The starting design was a helical minibinder that lay against a bacterial thioredoxin-dependent peroxiredoxin, mainly through its first helix. All structures and binding effects described here came from model predictions, and experiments might show otherwise.

Target sequence: MKPRQKTPNLELNLINDTQWSLHKQEADSFTLLIFYRGLHCPVCKKQLESVKNHLDDLTERGIHVIGISMDTEKRAKKAGEEWDIDELPIGYELSRKTAEEWGLYFSEGISDKEPELFSEPGMFLVNSDGTLYFSSVQSMPFARPSIEDVIKAVDFIKDKDYPARGEA

Starting binder: NRLERLERILDALERRAQNAFYVYLRAKRKFRKAARAFFGDGDSGVTEAELRQAYQNYQRTKRIVRRLYSLVALLERRIRRARAQ

The two are predicted to dock like this:
């Protein structure tokens, strides 16, 4: 999948017992997808707490954000509660097939604390027409884009009407 | 035809529900911030009237989301029945 192409379908149940669909979003600027590893991941906790702390900044810029994992409903709801992030939409039970369509890496659990299989981090900005603007995927828990850097980038993009890059 | 029309209506309702959900989340966050400020220590500058306004808006947006998702569920059931015929 390349920038300017239509993104794969993405439909999820949320921890607040509603449904969410990427291609039904009508955000004023972008939908920000944050794929995280799951409840077992303390780096993911810090990432999503940082996103929560920037919700006003995201709202001001017309951004719909969602956190997404392969976790079960129970584990995702536990993350919502324990991380105090229920102000974010949190989707769960991302299928392996869908995660592959998004180009995510996968890891097998290496301890009793980890699920048998889970996706590694990814971050995407999707235009209101459902096309990809930006992607960043990691094969490991570290070296993710910060939410601050993404917000600064969005400001530049909107100010300059900057086209999606990486399309060739 | 009728099935295509129902599917277009469902699509419009789903889009409205998705957007209403984010409006609700913003209202919930504003109310929780106002409540923490009003009931917290010191002079917050948040009045009882401002807290009441934030609560009322939060409740209004919550009702809208509930109504839209209920309508989506009803229409999904109608379309499933129509496809099975």
């Amino acid at each position: 999948m390349k920038p300017r192409q239509k993104t794969p379908n993405l439909e999820l149940n949320l921890i607040n017992d509603t449904q969410w669909s990427l291609h039904k979003q009508e955000a004023d600027s972008f939908t920000l997808l944050i794929f995280y590893r799951g409840l077992h991941c303390p780096v993911c906790k810090k990432q999503l707490e940082s996103v929560k702390n920037h919700l006003d900044d995201l709202t001001e810029r017309g951004i719909h954000v969602i956190g997404i994992s392969m976790d079960t409903e129970k584990r995702a709801k536990k993350a919502g509660e324990e991380w105090d992030i229920d102000e974010l939409p949190i989707g769960y039970e991302l299928s392996r097939k869908t995660a592959e369509e998004w180009g995510l890496y996968f890891s097998e659990g290496i301890s009793d604390k980890e699920p048998e299989l889970f996706s590694e981090p990814g971050m995407f900005l999707v235009n209101s027409d459902g096309t990809l603007y930006f992607s960043s995927v990691q094969s490991m828990p570290f070296a993710r884009p910060s939410i601050e850097d993404v917000i600064k980038a969005v400001d530049f993009i909107k100010d300059k009407d900057y086209p999606a890059r990486g399309e060739a | 035809n009728r099935l295509e029309r129902l599917e277009r209506i469902l699509d419009a309702l789903e889009r409205r529900a998705q957007n209403a959900f984010y409006v609700y989340l913003r209202a919930k966050r504003k109310f929780r911030k106002a409540a923490r400020a009003f009931f917290g220590d010191g002079d917050s500058g948040v009045t009882e009237a401002e807290l009441r306004q934030a609560y009322q808006n939060y409740q209004r947006t919550k009702r809208i989301v509930r109504r839209l998702y209920s309508l989506v569920a009803l229409l999904e059931r109608r379309i499933r029945r129509a496809r099975a015929q």

At one end, binder D11, E14 and R15 formed salt bridges with target K24 and E26. In the middle, binder Q18 and Y22 made hydrogen bonds, while F21, Y22 and L25 gathered around target P89. Farther along, binder K28, R29, R32 and K33 met the target's acidic D56, D84, D86 and E87. From the second helix, Y69 reached target T18 and Q19.

## Step 1: Positions 22, 25 and 76

Y22M+L25M+E76D gave a large predicted loss. The variant could not be placed reliably on the target. Methionine cannot make the hydrogen bonds that binder Y22 had made to target W20 and the V65 backbone, a plausible cause, though the other replacements may have contributed.

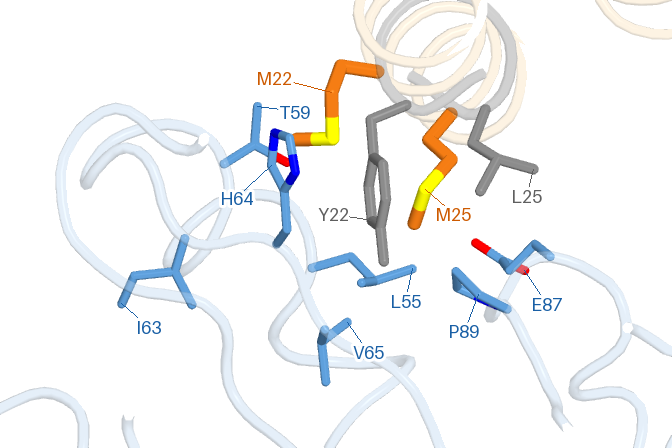
Y22M and L25M near target H64, V65 and P89, with old side chains gray, new ones orange and target residues blue. Dashes in these pictures mark polar contacts in a single prediction; a bond that most other predictions lack is treated as absent in the text.

## Step 2: Positions 14, 15 and 69

With E14R+R15N+Y69E, computed binding went down sharply. No dependable pose emerged. Binder E14 had paired with target K24, and binder R15 with target E26, so reversing one charge and removing the other probably undid both salt bridges. The ring resting on target T18 was also gone.

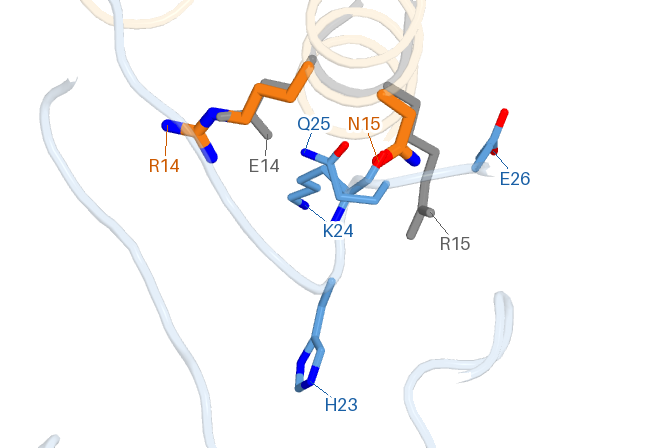
E14R and R15N overlaid on the earlier pose, by target K24 and E26.

## Step 3: Position 22

Y22W alone was a much poorer predicted binder. Tryptophan still touched target H64 and P89, but exchanged the hydrogen bonds to W20 and the V65 backbone for ones to Q25 and H64. Binder R15 and Q18 also lost contacts, suggesting that the larger ring disturbed its neighbours' fit.

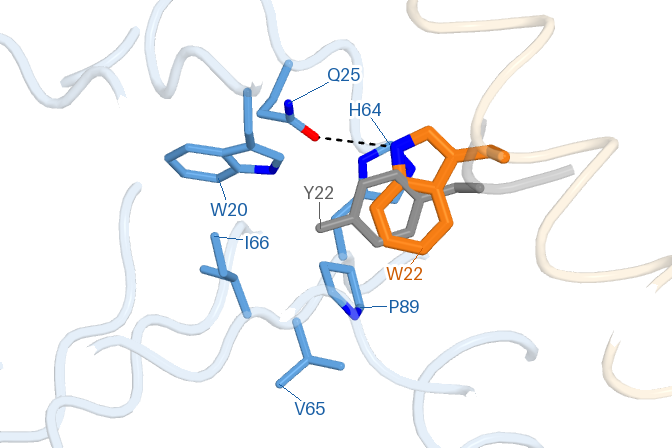
Y22W among target W20, Q25, H64, V65 and P89.

## Step 4: Positions 11, 18 and 21

The modelled interaction got far weaker with D11W+Q18Y+F21H. Its geometry was too uncertain to read. The replacements removed a salt bridge partner for target K24, the amide that bonded to the target's Q19 and S21 backbone, and a nonpolar ring against target L14 and P89. Any of these could have mattered.

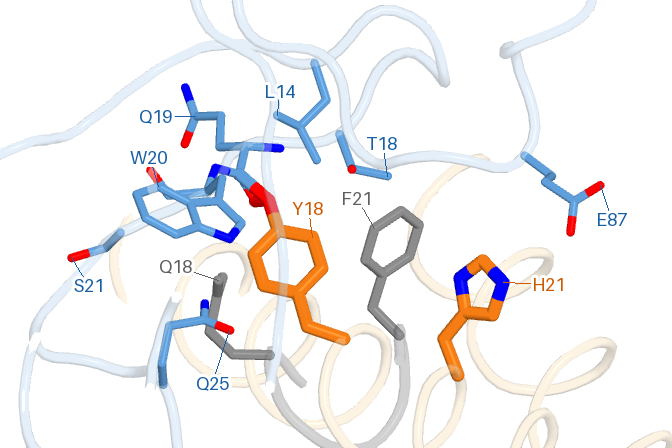
Q18Y and F21H near target L14, Q19, W20 and S21.

## Step 5: Positions 18, 28 and 76

Q18F+K28E+E76D was expected to be a much weaker binder. Phenylalanine lay against target Q19, W20, S21 and K24 but could make none of glutamine's hydrogen bonds. Binder E28 lost the salt bridge to target D86, and D76 made no lasting contact. Nonpolar packing apparently did not repay the lost polar interactions.

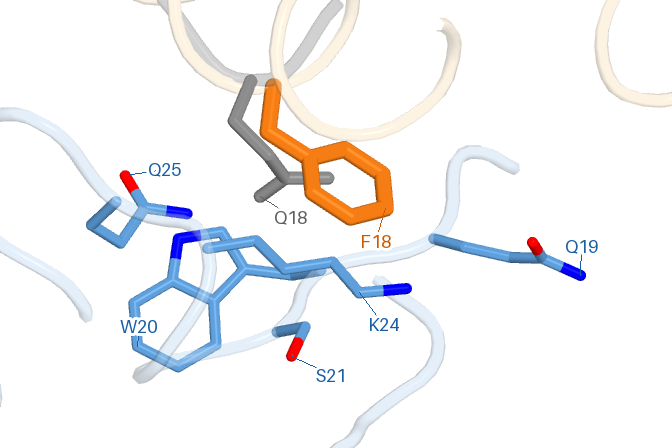
Q18F against target Q19, W20, S21 and K24.

## Step 6: Positions 25, 26 and 76

Computed binding fell steeply for L25I+R26K+E76R. Binder I25 added target L55 to its P89 contact, and R76 hydrogen-bonded to target Q19. However, binder K26 only grazed target T59, and packing was lost between binder Q18 and target K24 and between binder R29 and target E87. These mixed changes did not readily explain so large a drop.

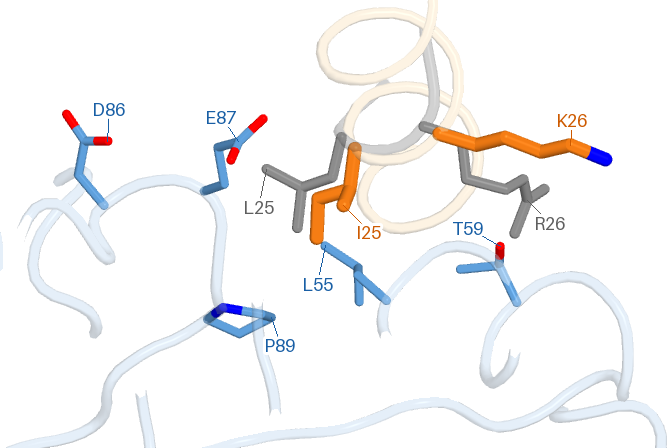
L25I and R26K near target L55, T59 and P89.

## Step 7: Positions 14, 22 and 69

E14N+Y22V+Y69W brought a large predicted loss. The binder found no well-defined position. Asparagine lacked the charge to pair with target K24, and valine was presumably too short to span target W20, V65 and P89 as tyrosine had. The effect of binder W69 could not be separated from these.

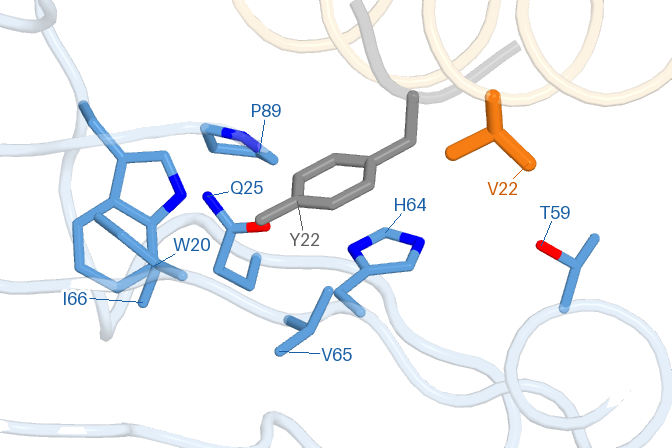
Y22V near target W20, H64, V65 and P89.

## Step 8: Position 69

Y69F gave a predicted gain and became the parent sequence. Removing the hydroxyl cost a hydrogen bond to the target's Q19 backbone, but the ring stayed on target T18, and binder Q18 picked up packing against target S21. The ring seemed to be the useful part, perhaps because the hydroxyl's bond did not repay the cost of shedding water.

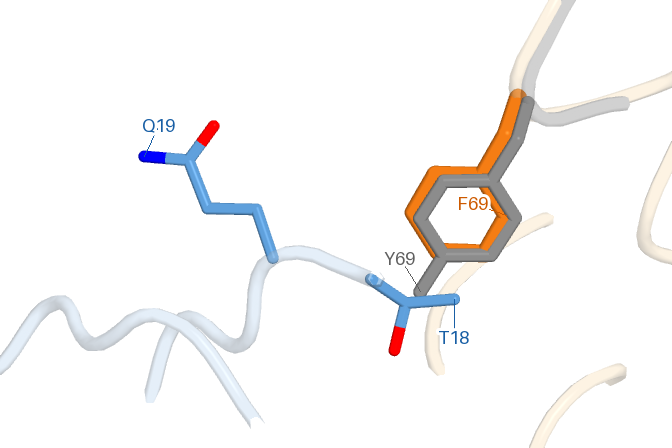
Y69F beside target T18 and Q19.

## Step 9: Positions 15, 18 and 69

R15V+Q18R+F69Y made a far poorer predicted binder than the new parent sequence. The pose changed: binder V15 lay on target H64, while R18 and Y69 had no persistent contacts. Tyrosine at 69 had supported the original pose, so the shift more likely came from losing the polar contacts of binder R15 and Q18.

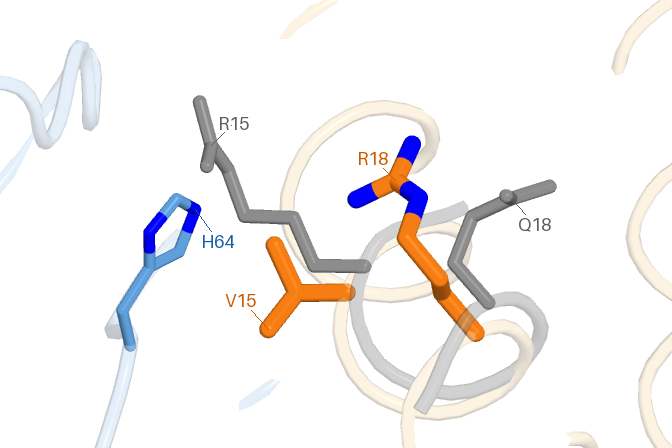
R15V and Q18R with target H64, the old binder overlaid on the new pose.

## Step 10: Positions 14, 21 and 29

For E14R+F21Y+R29K, the modelled interaction became much weaker. No trustworthy arrangement was found. Arginine at binder position 14 again threatened to repel target K24, and tyrosine added a hydroxyl to the ring that had sat against target L14 and P89. Lysine kept the charge that had paired with target D56 and E87, making it a less obvious suspect.

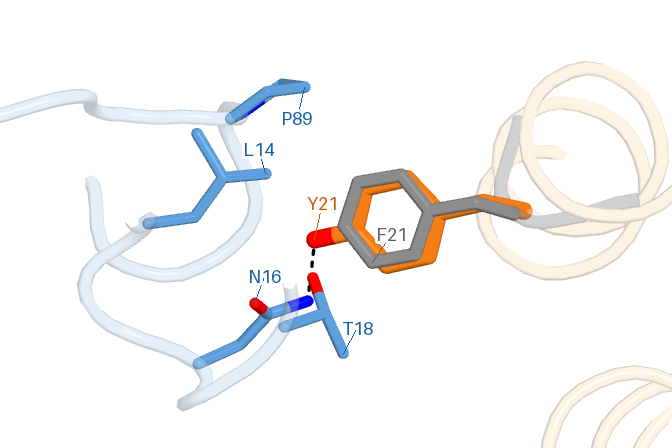
F21Y near target L14, N16, T18 and P89.

## Step 11: Positions 18, 21 and 29

A large predicted loss followed Q18A+F21Q+R29A. Binder A18 merely brushed the target, and Q21 traded the ring's packing for a hydrogen bond to the target's E87 backbone. Binder A29 touched target D56 but could form no salt bridges. Together, the replacements probably stripped too much from the centre of the interface.

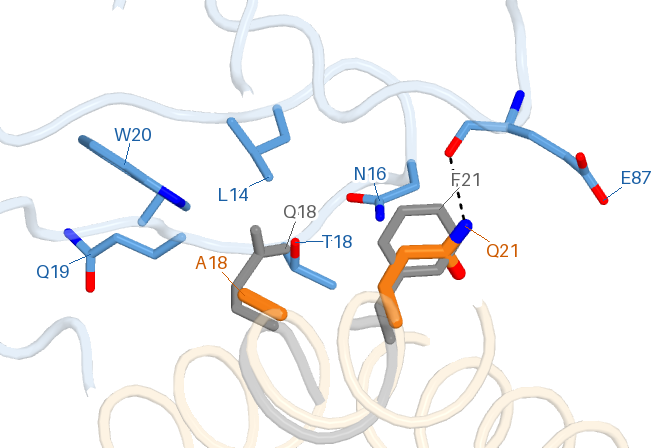
Q18A and F21Q near target L14, Q19, W20 and E87, the old binder overlaid on the new pose.

## Step 12: Position 18

Computed binding went down with Q18N. Asparagine kept the hydrogen bonds to target Q25 and the S21 backbone, but lost the one to the Q19 backbone, along with packing on W20 and S21. Since the amide was retained, glutamine's extra methylene seemed to supply the reach this site needed.

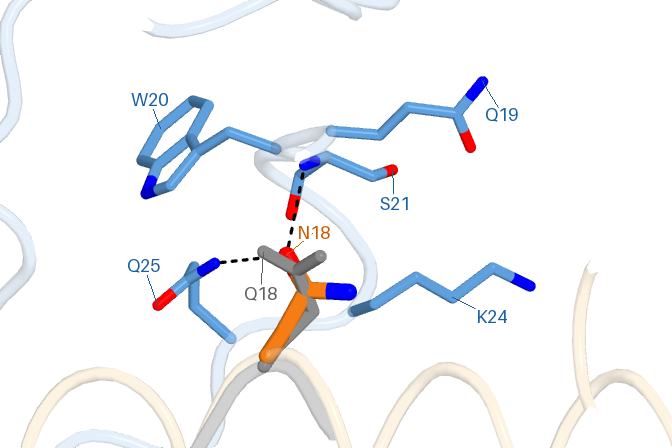
Q18N beside target Q19, W20, S21 and Q25.

## Step 13: Position 29

R29H left computed binding essentially unchanged, and the parent sequence stayed. Histidine kept the packing on target L55 and hydrogen-bonded to E87, giving up arginine's salt bridges to D56 and E87. New bridges from binder K28 to target D86 and from binder R36 to target E87 may have compensated.

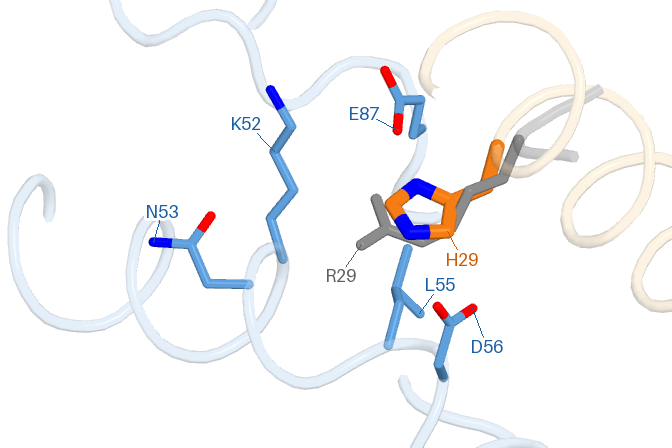
R29H near target L55, D56 and E87.

## Step 14: Positions 25, 26 and 29

With L25V+R26K+R29H, the modelled interaction got stronger, and all three were carried forward. Binder V25 and K26 maintained the contacts with target P89 and T59, and H29 behaved as in step 13. Binder K28 gained a hydrogen bond to the target's D86 backbone and packing on E87, while binder R32 switched a salt bridge from target E87 to D84.

The smaller side chains may have let this stretch settle better against the acidic loop. R29H alone had been neutral and R26K had appeared in a losing combination, so no single replacement could be credited.

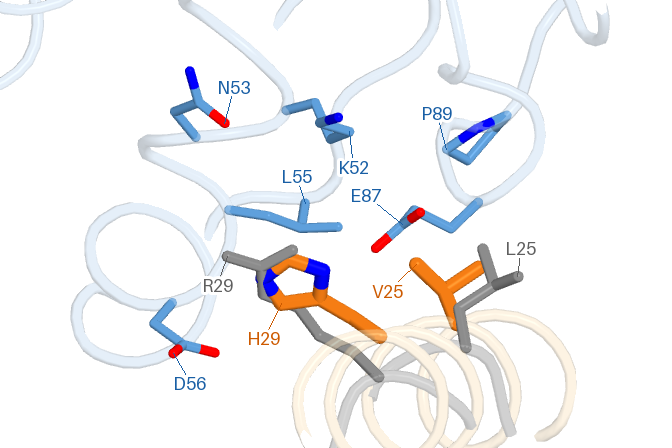
L25V and R29H near target L55, E87 and P89.

## Step 15: Position 12

A12R produced no appreciable predicted gain or loss and was not kept. Neither alanine nor arginine made lasting contact with the target, which probably explained the tolerance. Binder K28 added packing on target D86, to no evident effect.

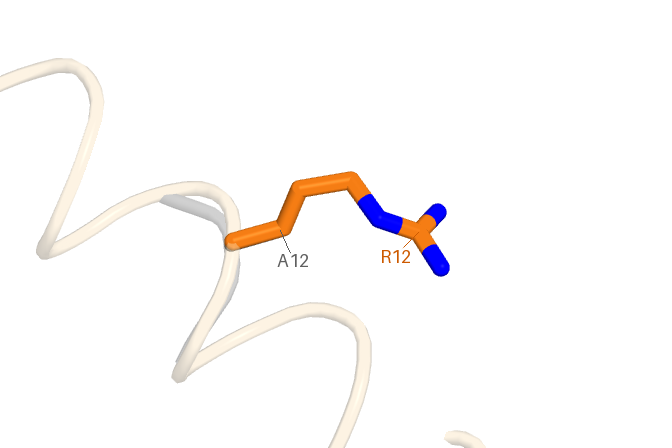
A12R, with no target residue close enough to draw.

## Step 16: Positions 14, 15 and 22

E14Y+R15L+Y22D was expected to bind far more weakly. Its placement remained unresolved. The variant removed the charges that had paired with target K24 and E26, and put a short carboxylate where a ring had packed against target V65 and P89. Each was a plausible contributor.

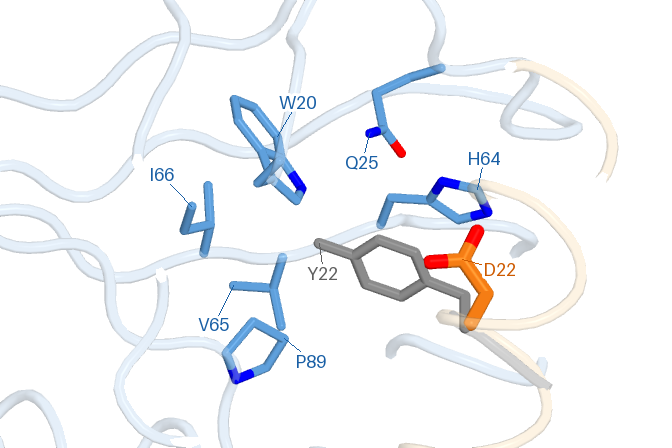
Y22D overlaid on the earlier pose, near target W20, H64, V65 and P89.

## What the predictions favored

The best design came from step 14 and carried L25V+R26K+R29H+Y69F. It was a better predicted binder than the start, with a confidently modelled interface.

Final binder: NRLERLERILDALERRAQNAFYVYVKAKHKFRKAARAFFGDGDSGVTEAELRQAYQNYQRTKRIVRRLFSLVALLERRIRRARAQ

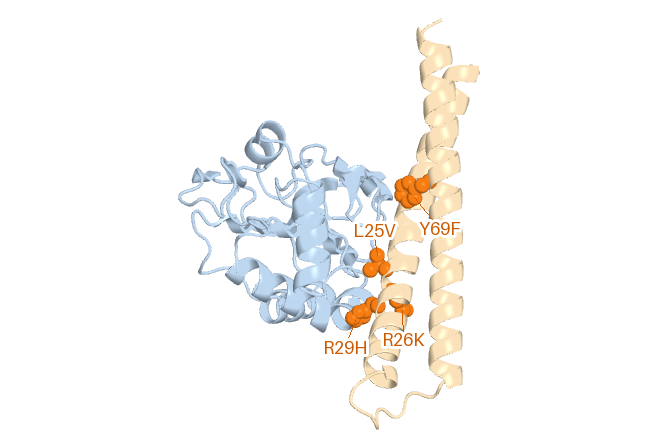
The final complex, with the target pale blue, the binder pale orange and side chains that differ from the start as orange spheres.

The predictions favored a precisely fitted centre: glutamine at binder position 18 to reach the target's Q19 and S21 backbone, and tyrosine at 22 to bond to target W20 and V65 while packing on P89. Single replacements at both positions lowered computed binding. Phenylalanine suited binder position 69, against target T18, and apparently 21, against target L14 and P89, although 21 was never changed alone.

On the flanks, the favored design kept binder D11 and E14 opposite target K24, binder R15 opposite target E26, and binder K28, R32, K33 and R36 along the acidic patch. Binder V25, K26 and H29 worked as a set, on target P89, T59 and L55 respectively. The predictions argued against shortening binder Q18 or enlarging Y22 and, on evidence from combined replacements only, against removing or reversing the paired charges at binder positions 11, 14 and 15.